Q: An arginine on a loop, just after a glutamine and a glycine, is the most distinctive residue of this site. It belongs to a T9SS type A sorting domain-containing protein from Phaeodactylibacter, perhaps shown here as a single domain, and the binder is an antibody Fv.

Target: EPGTPPQLALFPNPARDFINFELRGARPAPDGVFRILDAQGRLLQSIPAREAPGTVVVPVQDWAAGAYVVQYLEGGQLRAAEQFLKVE

Starting Fv: VH: EVQLVESGGGLVQPGGSLRLSCVASGLTVDDWVMSWVRQAPGKGLEWVSAILAGEEFTYYSDSVKGRFTISRDSSMNTLYLQMDSLRVEDTAVYFCARESLLLSASSGTFRYLLDYWGQGTLVTVSS VL: QSVVTQPPSVSAAPGQKVTISCSGGSFDDDDVYVSWYQQLPGTAPKLLIYDNSERPSGIPDRFSGSKSGTSATLDITGLQTGDEADYYCGTYDESSGRWVFGGGTKLTVL

The two are predicted to dock like this:
């Protein structure tokens, strides 16, 4: 498992109406979870990986402008994280 | 304003049990990673347990694993620490704390930190 | 190893500078970062420094931090009697969600 860490790809960055993300370098585990956090670490959305095969698309048009974090966890352990900027 | 208020501490004999509560205001406990950190009298800080926002993943230090259980109640906006099989070395002030992120100018990334703490509740384990 | 070590005490006169050290074997890893907390007598800890050297809003610039090699430091200049407290360094392991704190340093302002 720990040989090659998975990577999150986020696009577009900056984002305006949508943020897309996908796990690269590995397939999501059956217990995998994607989490989106605001700039203070508040959880905005939690998406089980089994419910999001391939690219995940999240509308963000109503989100405040600022920085956000997407995390990917397996069994509660952080495996990948990336940030994006939401613009007006 | 964020406030965290612990309660439920007291005197208990070895082998006994206590449940600590941390009532939050100004934040919703379900939205944040929440931790318990303890401090034995005259000693330093020791992280004890954490529970993730969203999913109910829980984490424990080796010193308490199998004996303590962290949980939360959304309707009461309260974090709990159930402590079973208590030992003299569990004697401490127990703090609840919120984990948050701050953007670091030097690294360009978000870093985890414990930014809000309660005032603590004292647990004394003594025969 | 996850042991984090601090001297038990330091002291200095008002107006002077003090340096509090913190060492750990993992600190030479660029992915490991150090935070500092102040605990005034009878109170909860308060965050002073994160990511080795960054100050959160409301912390005056007379508090500064750095990390180099296996060592991190907290510098306090212009010491005030209100700075008398215990100071803790800590690290966070993102993959396991665990925090590790040093044993604390008691600052006496004389």
């Amino acid at each position: 498992e720990p040989g090659t860490p998975p990577q999150l790809a986020l696009f577009p960055n900056p984002a305006r109406d949508f943020i897309n993300f996908e796990l690269r370098g590995a397939r999501p585990a059956p217990d995998g979870v994607f989490r989106i956090l605001d700039a203070q670490g508040r959880l905005l959305q939690s998406i089980p990986a089994r419910e999001a095969p391939g690219t995940v698309v999240v509308p963000v048009q109503d989100w405040a402008a600022g920085a956000y974090v997407v995390q990917y966890l397996e069994g509660g352990q952080l495996r990948a994280a990336e940030q994006f900027l939401k613009v007006e | 304003e964020v406030q965290l208020v612990e309660s439920g501490g007291g005197l208990v004999q070895p082998g006994g049990s206590l449940r600590l509560s941390c009532v939050a205001s100004g934040l919703t406990v379900d939205d944040w990673v929440m931790s318990w950190v303890r401090q034995a009298p005259g000693k330093g800080l020791e992280w004890v347990s954490a529970i993730l926002a969203g999913e109910e993943f829980t984490y424990y230090s080796d010193s308490v694993k199998g004996r303590f259980t962290i949980s939360r109640d959304s309707s009461m906006n309260t974090l709990y620490l159930q402590m079973d099989s208590l030992r003299v070395e569990d004697t401490a002030v127990y703090f609840c704390a919120r984990e948050s992120l701050l953007l670091s100018a030097s690294s360009g990334t978000f870093r985890y930190l414990l930014d809000y703490w309660g005032q603590g509740t004292l647990v004394t384990v003594s025969s | 190893q996850s042991v984090v070590t601090q001297p038990p005490s330091v002291s200095a006169a008002p107006g002077q500078k003090v340096t509090i050290s913190c060492s750990g074997g993992s600190f030479d890893d660029d992915d490991v970062y150090v935070s500092w907390y102040q605990q005034l007598p009878g109170t909860a800890p308060k965050l002073l420094i994160y990511d080795n050297s960054e100050r959160p809003s409301g912390i005056p610039d007379r508090f500064s931090g750095s990390k180099s090699g296996t060592s991190a430091t907290l510098d306090i200049t212009g010491l005030q009697t209100g700075d008398e407290a215990d100071y803790y360094c800590g690290t966070y392991d993102e993959s396991s969600g665990r925090w590790v704190f040093g044993g604390g340093t008691k600052l006496t302002v004389l």

How does the Fv sit?

A: Every structure here, and every gain, loss or tie, is a computational estimate rather than a measurement. Numbering runs sequentially along each chain. HC and LC mark the Fv's heavy and light chains, and residues without either label are the target's. HC CDR1 meets the loop around that arginine, Arg42. HC CDR2 reaches Val33, Leu43 and the Gly75–Gly76 turn, while HC CDR3 touches the Arg42 loop and neighbouring strands. Each mutant is built on the running best and compared with it.

Q: Could HC Thr109→Ile weaken the interaction with the target?

A: Unlikely; it is predicted to stay similar. Either side chain only grazes Gln83, so this CDR3 position seems to contribute little. The starting design remains the running best.

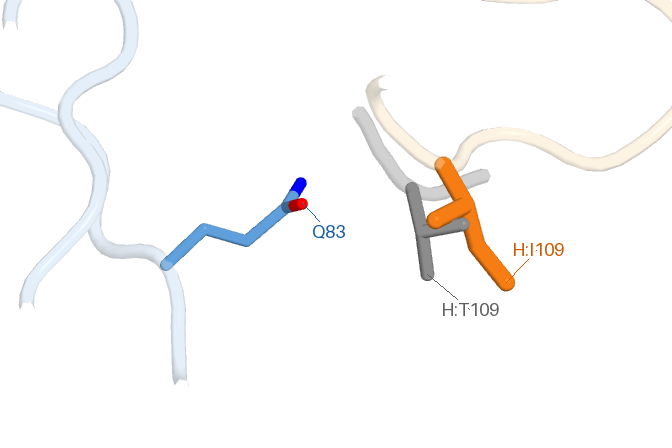
HC Thr109→Ile beside Gln83, with the old side chain gray, the new one orange and target residues blue. Only one of the repeated predictions is pictured each time, with dashes for its possible hydrogen bonds; the text goes by what most predictions agree on, which may be fewer bonds.

Q: In what direction, if any, would HC Val33→Asp with HC Leu101→Asp move binding?

A: Sharply upward, by prediction. In CDR1, HC Val33 only brushes Arg35, whereas the aspartate forms a salt bridge with it. In CDR3, HC Asp101 keeps the backbone hydrogen bond to Gln40 but stops packing on Gly41. The HC Ala53 backbone also bonds to Arg35. The new charge pair is a plausible cause, though neither substitution is tested alone. Both are carried forward.

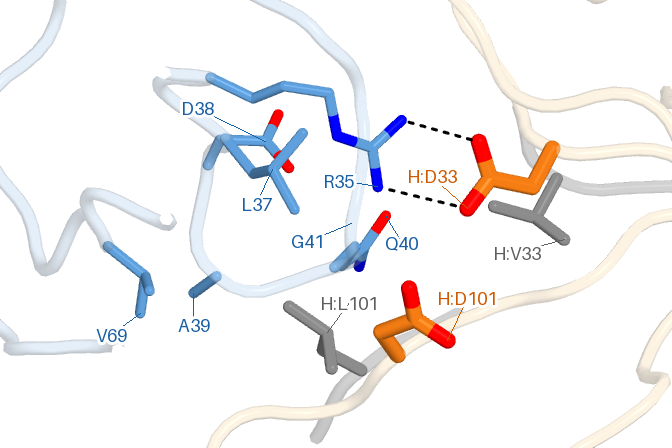
HC Val33→Asp and HC Leu101→Asp near Arg35, Leu37, Gln40 and Gly41.

Q: With HC Asp33→Val, HC Asp101→Leu, HC Ala105→Lys and LC Asn52→Asp, is binding tightened or loosened?

A: Greatly loosened, by the look of the prediction. The Arg35 salt bridge disappears, although HC Leu101 regains its packing on Gly41. The other two positions make no lasting target contact before or after. The lost bridge is the likeliest explanation, and the running best stands.

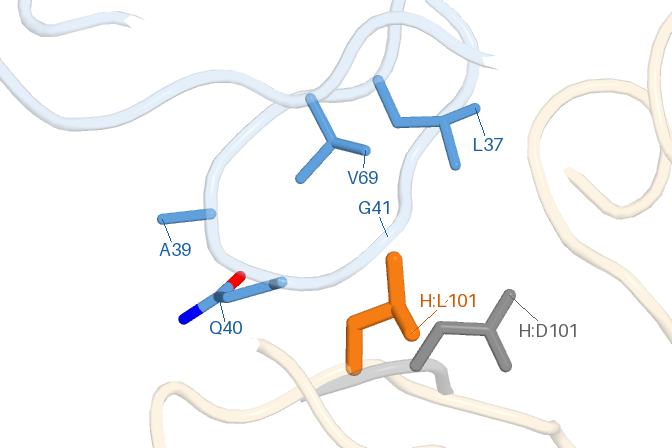
HC Asp101→Leu near Leu37, Gln40, Gly41 and Val69.

Q: Could HC Trp32→His with HC Tyr59→Arg weaken the interaction?

A: Yes, a large weakening is predicted. The tryptophan lies across Gln40, Gly41 and Arg42, while the smaller histidine covers only Arg42. In CDR2, HC Arg59 keeps the hydrogen bond to the Gly76 backbone but loses the tyrosine's packing there. HC Asp101 also loses its bond to Gln40, suggesting a poorer grip on the loop. Neither substitution is kept.

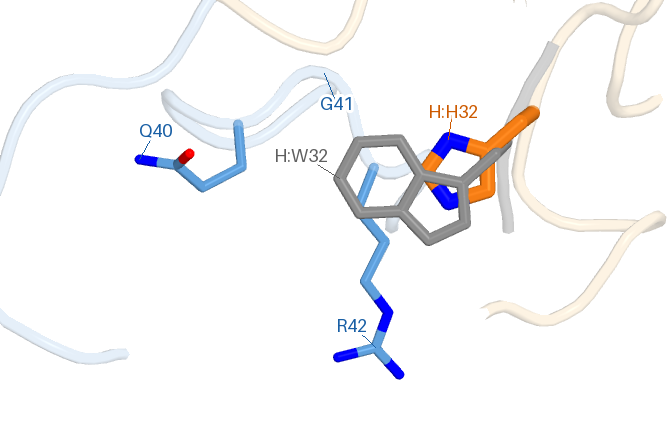
HC Trp32→His beside Gln40, Gly41 and Arg42.

Q: Which way, if any, would HC Tyr59→Thr, HC Ser100→Asp, HC Tyr112→Ile and LC Gly97→Gln move binding?

A: Upward, in the prediction. LC Gln97 reaches the target where glycine does not, bonding to the Gly75 backbone and packing on Gln77. HC Thr59 gives up Gly76, which HC Leu52 now packs against. HC Asp100 loses the serine's bond to Gln40, and HC Ile112 loses a faint touch on Leu78. Meanwhile, HC Asp101 trades its Gln40 bond for a salt bridge to Arg35 and packing on Leu37. The credit cannot be divided, and all four join the running best.

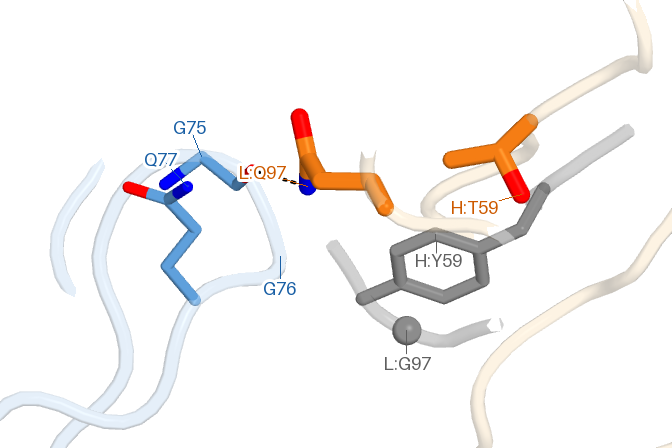
LC Gly97→Gln and HC Tyr59→Thr around Gly75, Gly76 and Gln77.

Q: With HC Asp101→Leu alone, is binding tightened or loosened?

A: Tightened, according to the model. The aspartate's salt bridge to Arg35 and hydrogen bond to Gln71 are lost, but leucine packs on Leu37, Gln40, Gly41 and Val69 and restores the backbone bond to Gln40. The pose shifts: HC Phe110 moves from Leu73 and Leu78 toward Ala39 and Ala67, and the HC Gly108 backbone bonds to Gln83.

This partly nonpolar patch seems to prefer leucine, which implies that the earlier gain from the aspartate pair comes from HC Asp33. This mutant becomes the running best.

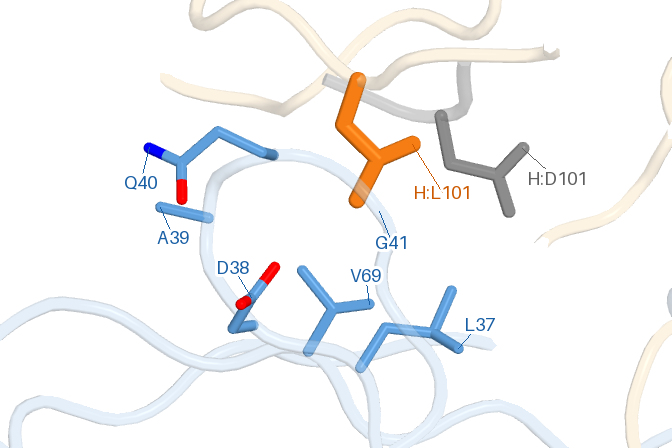
HC Asp101→Leu near Leu37, Gln40, Gly41 and Val69, with the old binder laid onto the new pose.

Q: Could LC Ser96→Thr weaken the interaction?

A: Unlikely; the estimate stays about level. The serine only skims Gln77 and threonine makes no lasting contact, so little appears to be at stake. The running best is unchanged.

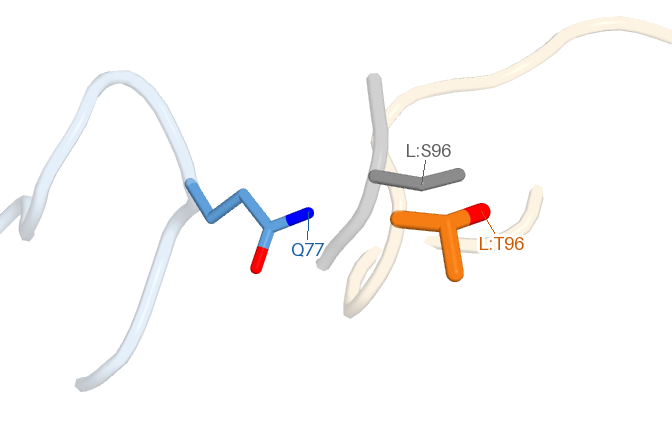
LC Ser96→Thr near Gln77.

Q: In what direction, if any, would HC Asp31→Gly move binding?

A: Steeply downward, by prediction. Glycine keeps the backbone hydrogen bond with Leu43 but has no side chain to pack on Arg42 or pair with its charge. This lone substitution points to that pairing as an anchor, though glycine may also make CDR1 more flexible. The aspartate stays.

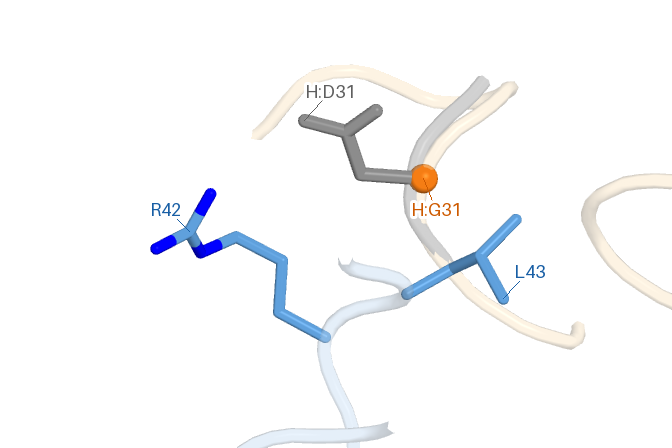
HC Asp31→Gly beside Arg42 and Leu43.

Q: With HC Asp31→Glu, HC Asp100→Asn, HC Arg111→Gln and LC Gln97→Gly, is binding tightened or loosened?

A: Much loosened, the prediction suggests. Glutamate preserves the aspartate's contacts, including the Arg42 salt bridge, and the other three positions touch the target faintly or not at all. HC Leu101 loses packing on Gln40 and HC Phe110 on Ala67, but the contacts do not readily explain so large a drop. None is kept.

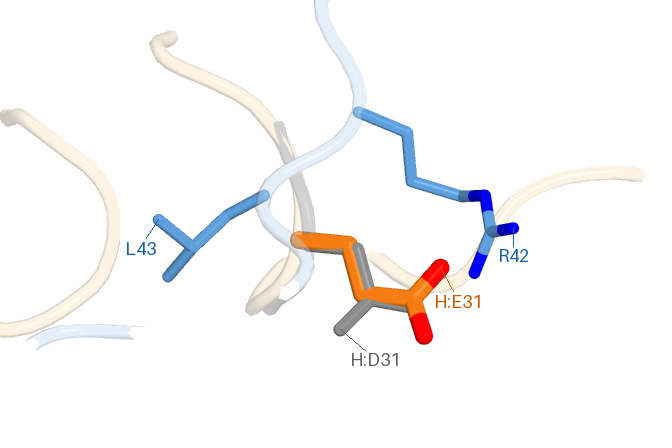
HC Asp31→Glu beside Arg42 and Leu43.

Q: Could HC Phe57→Gly with HC Asp100→Tyr weaken the interaction?

A: Yes, it is expected to weaken it greatly. The phenylalanine ring rests on Gly75 and Gly76, whose lack of side chains lets it lie close; glycine hardly reaches that turn. HC Tyr100 packs on Gln40, which the aspartate only grazes, but HC Leu101 loses its packing on Leu37, Gln40 and Gly41, perhaps through crowding. Either substitution could be responsible, and both are dropped.

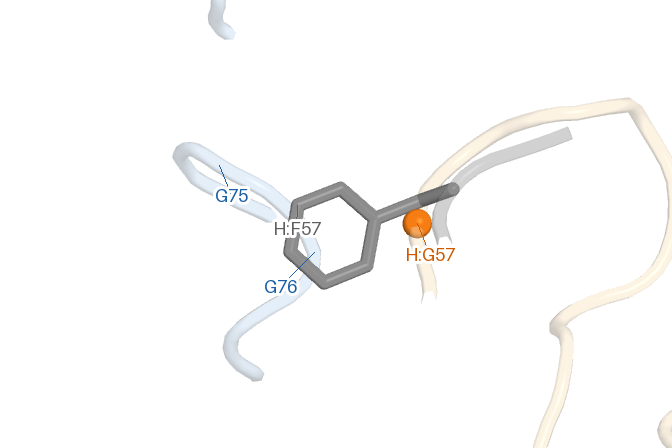
HC Phe57→Gly beside Gly75 and Gly76.

Q: Which way, if any, would HC Leu52→Phe, HC Gly54→Ser, HC Phe110→Tyr and LC Ser95→Arg move binding?

A: Far downward, as computed. HC Phe52 keeps Gly76 and adds Leu73, and HC Tyr110 keeps the packing on Ala39, Ala67, Val69 and Gln83. HC Ser54 and LC Arg95 remain marginal contacts. The clearest loss is the HC Ala53 backbone bond to Arg35, which may reflect a disturbed CDR2. No single cause is established, and the running best holds.

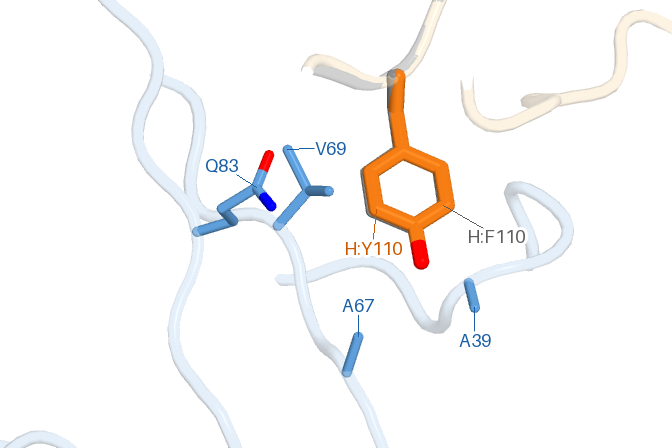
HC Phe110→Tyr among Ala39, Ala67, Val69 and Gln83.

Q: With HC Ser107→Thr, is binding tightened or loosened?

A: Seemingly neither, in the model. This CDR3 position makes no lasting target contact with either residue, so the extra methyl group probably has nothing to pack against. Serine is retained.

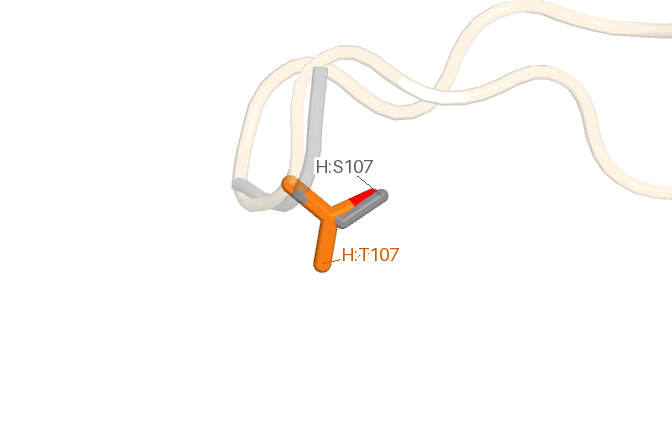
HC Ser107→Thr, with no target residue close enough to be drawn.

Q: Could HC Asp31→Glu with HC Trp32→Tyr weaken the interaction?

A: Yes, it is predicted to weaken it. Glutamate again keeps the Arg42 salt bridge. Tyrosine covers Gly41 and Arg42 but misses Gln40, and HC Leu101 loses both its packing and its backbone bond there. Histidine also misses Gln40, so tryptophan's larger ring may be needed to span the loop, although glutamate could share the blame. The running best stays.

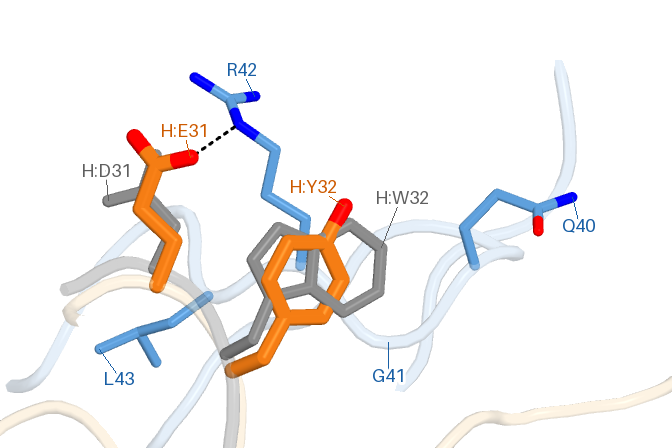
HC Asp31→Glu and HC Trp32→Tyr along Gln40, Gly41, Arg42 and Leu43.

Q: In what direction, if any, would HC Gly54→Phe with LC Ser96→Asn move binding?

A: Strongly downward, by prediction. The glycine lies near Leu43 and Ser46; phenylalanine brushes these, Val33 and Arg35 without packing firmly. LC Asn96 loses a faint touch on Gln77, as threonine does at no apparent cost. The HC Ala53 bond to Arg35 disappears, just as in the HC Ser54 mutant, suggesting that CDR2 needs glycine's backbone freedom here. Both are discarded.

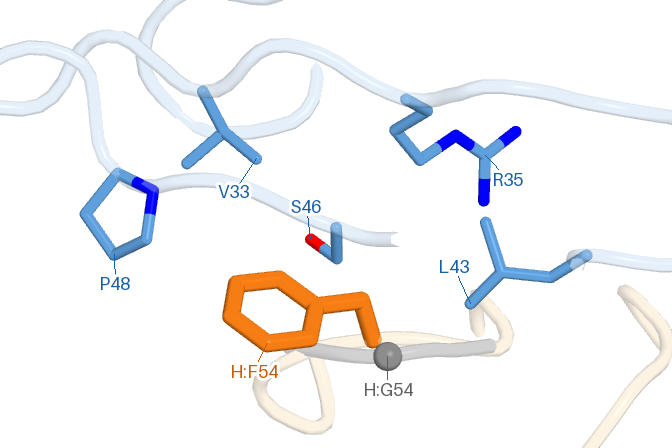
HC Gly54→Phe near Val33, Arg35, Leu43 and Ser46.

Q: With HC Leu52→Trp and HC Phe57→Asn, is binding tightened or loosened?

A: Considerably loosened, going by the prediction. Tryptophan packs on Leu73 instead of Gly76, and asparagine scarcely touches the turn that phenylalanine covers. LC Glu94 also comes off Leu78. Uncovering Gly75 and Gly76 is a plausible cause, consistent with the HC Gly57 mutant. Neither is adopted.

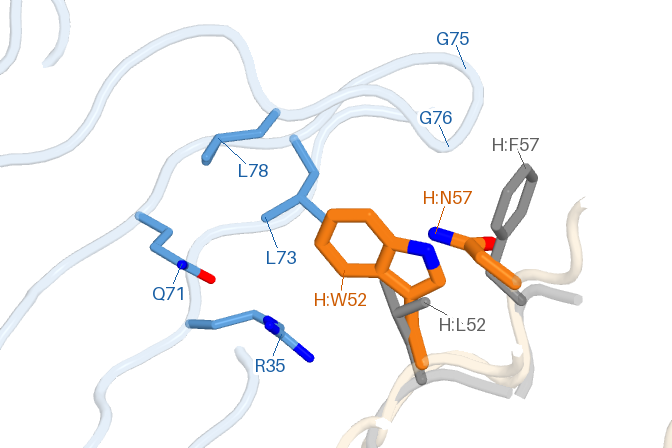
HC Leu52→Trp and HC Phe57→Asn near Leu73, Gly75 and Gly76.

Q: Could LC Ser95→Lys with LC Ser96→Thr weaken the interaction?

A: Unlikely; computed binding stays similar. Lysine skims Gln77 and Leu78 as serine does, and threonine again leaves Gln77. These CDR3 positions appear to lie on a tolerant rim. The running best is unchanged.

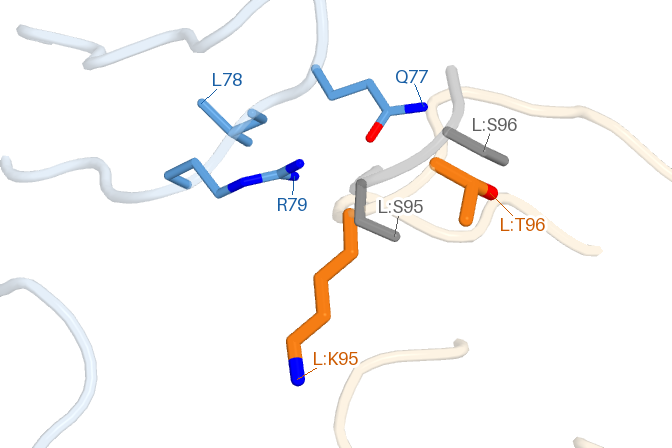
LC Ser95→Lys and LC Ser96→Thr near Gln77, Leu78 and Arg79.

Q: Which way, if any, would HC Thr109→Ile move binding on the present running best?

A: In no direction; predicted binding stays put. As in the starting design, both residues merely graze Gln83, so isoleucine seems to find no useful nonpolar surface. Threonine stays.

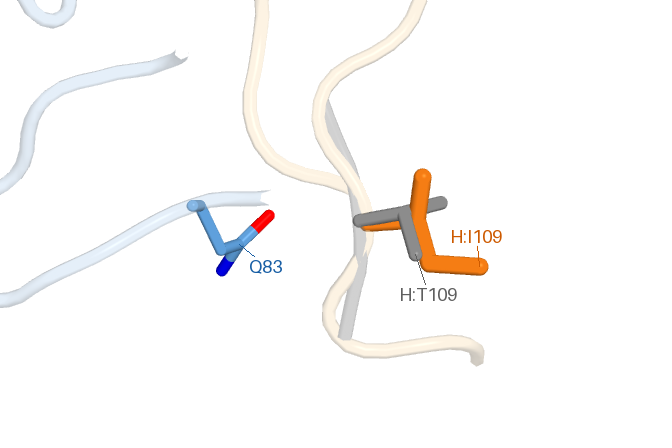
HC Thr109→Ile beside Gln83.

Q: With HC Glu55→His, HC Phe57→Gln, HC Leu101→His and HC Phe110→Met, is binding tightened or loosened?

A: Greatly loosened, by prediction, and the pose is too uncertain for new contacts to be read. All four original residues engage the target: HC Glu55 packs on Val33 and bonds to Ser46, HC Phe57 covers the glycine turn, and HC Leu101 and HC Phe110 flank Val69. Changing them together plausibly removes too much support. The mutant is set aside.

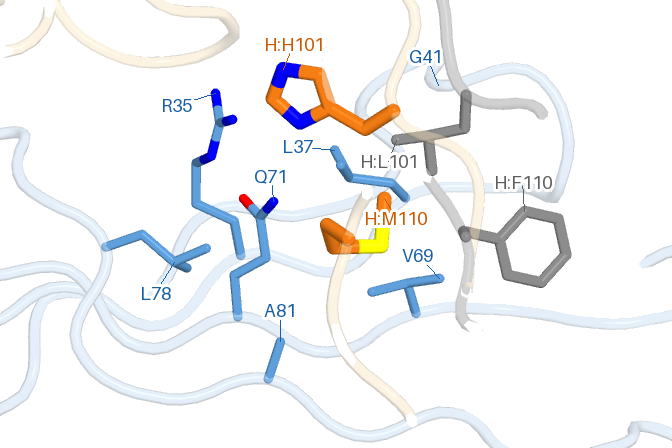
HC Leu101→His and HC Phe110→Met near Leu37, Gly41, Val69 and Gln71, with the mutant laid onto the earlier pose.

Q: Which design is best overall?

A: The one carrying HC Val33→Asp, HC Tyr59→Thr, HC Ser100→Asp, HC Tyr112→Ile and LC Gly97→Gln, with HC Leu101 restored. It is predicted to bind far better than the start, and its interface is confidently modelled.

Final Fv: VH: EVQLVESGGGLVQPGGSLRLSCVASGLTVDDWDMSWVRQAPGKGLEWVSAILAGEEFTTYSDSVKGRFTISRDSSMNTLYLQMDSLRVEDTAVYFCAREDLLLSASSGTFRILLDYWGQGTLVTVSS VL: QSVVTQPPSVSAAPGQKVTISCSGGSFDDDDVYVSWYQQLPGTAPKLLIYDNSERPSGIPDRFSGSKSGTSATLDITGLQTGDEADYYCGTYDESSQRWVFGGGTKLTVL

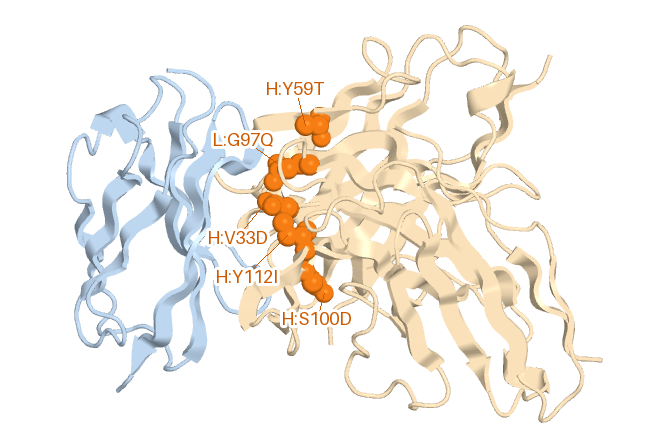
The whole final complex, with the target pale blue, the binder pale orange and side chains that differ from the start as orange spheres.

Q: What does this target want from a binder?

A: The predictions favor an acidic partner for each arginine, HC Asp31 for Arg42 and HC Asp33 for Arg35, and nonpolar HC Leu101 against Leu37 and Val69. With less direct evidence, they favor broad rings: HC Trp32 across Gln40 to Arg42, HC Phe57 on the glycine turn, and HC Phe110 over Ala39, Ala67 and Val69. HC Gly54 seems best left alone, so that the HC Ala53 backbone can bond to Arg35.

They disfavor removing either acid, putting aspartate in place of HC Leu101, or shrinking those rings. The modest changes tried at HC positions 107 and 109 and LC positions 95 and 96, on the rim, offer little predicted gain.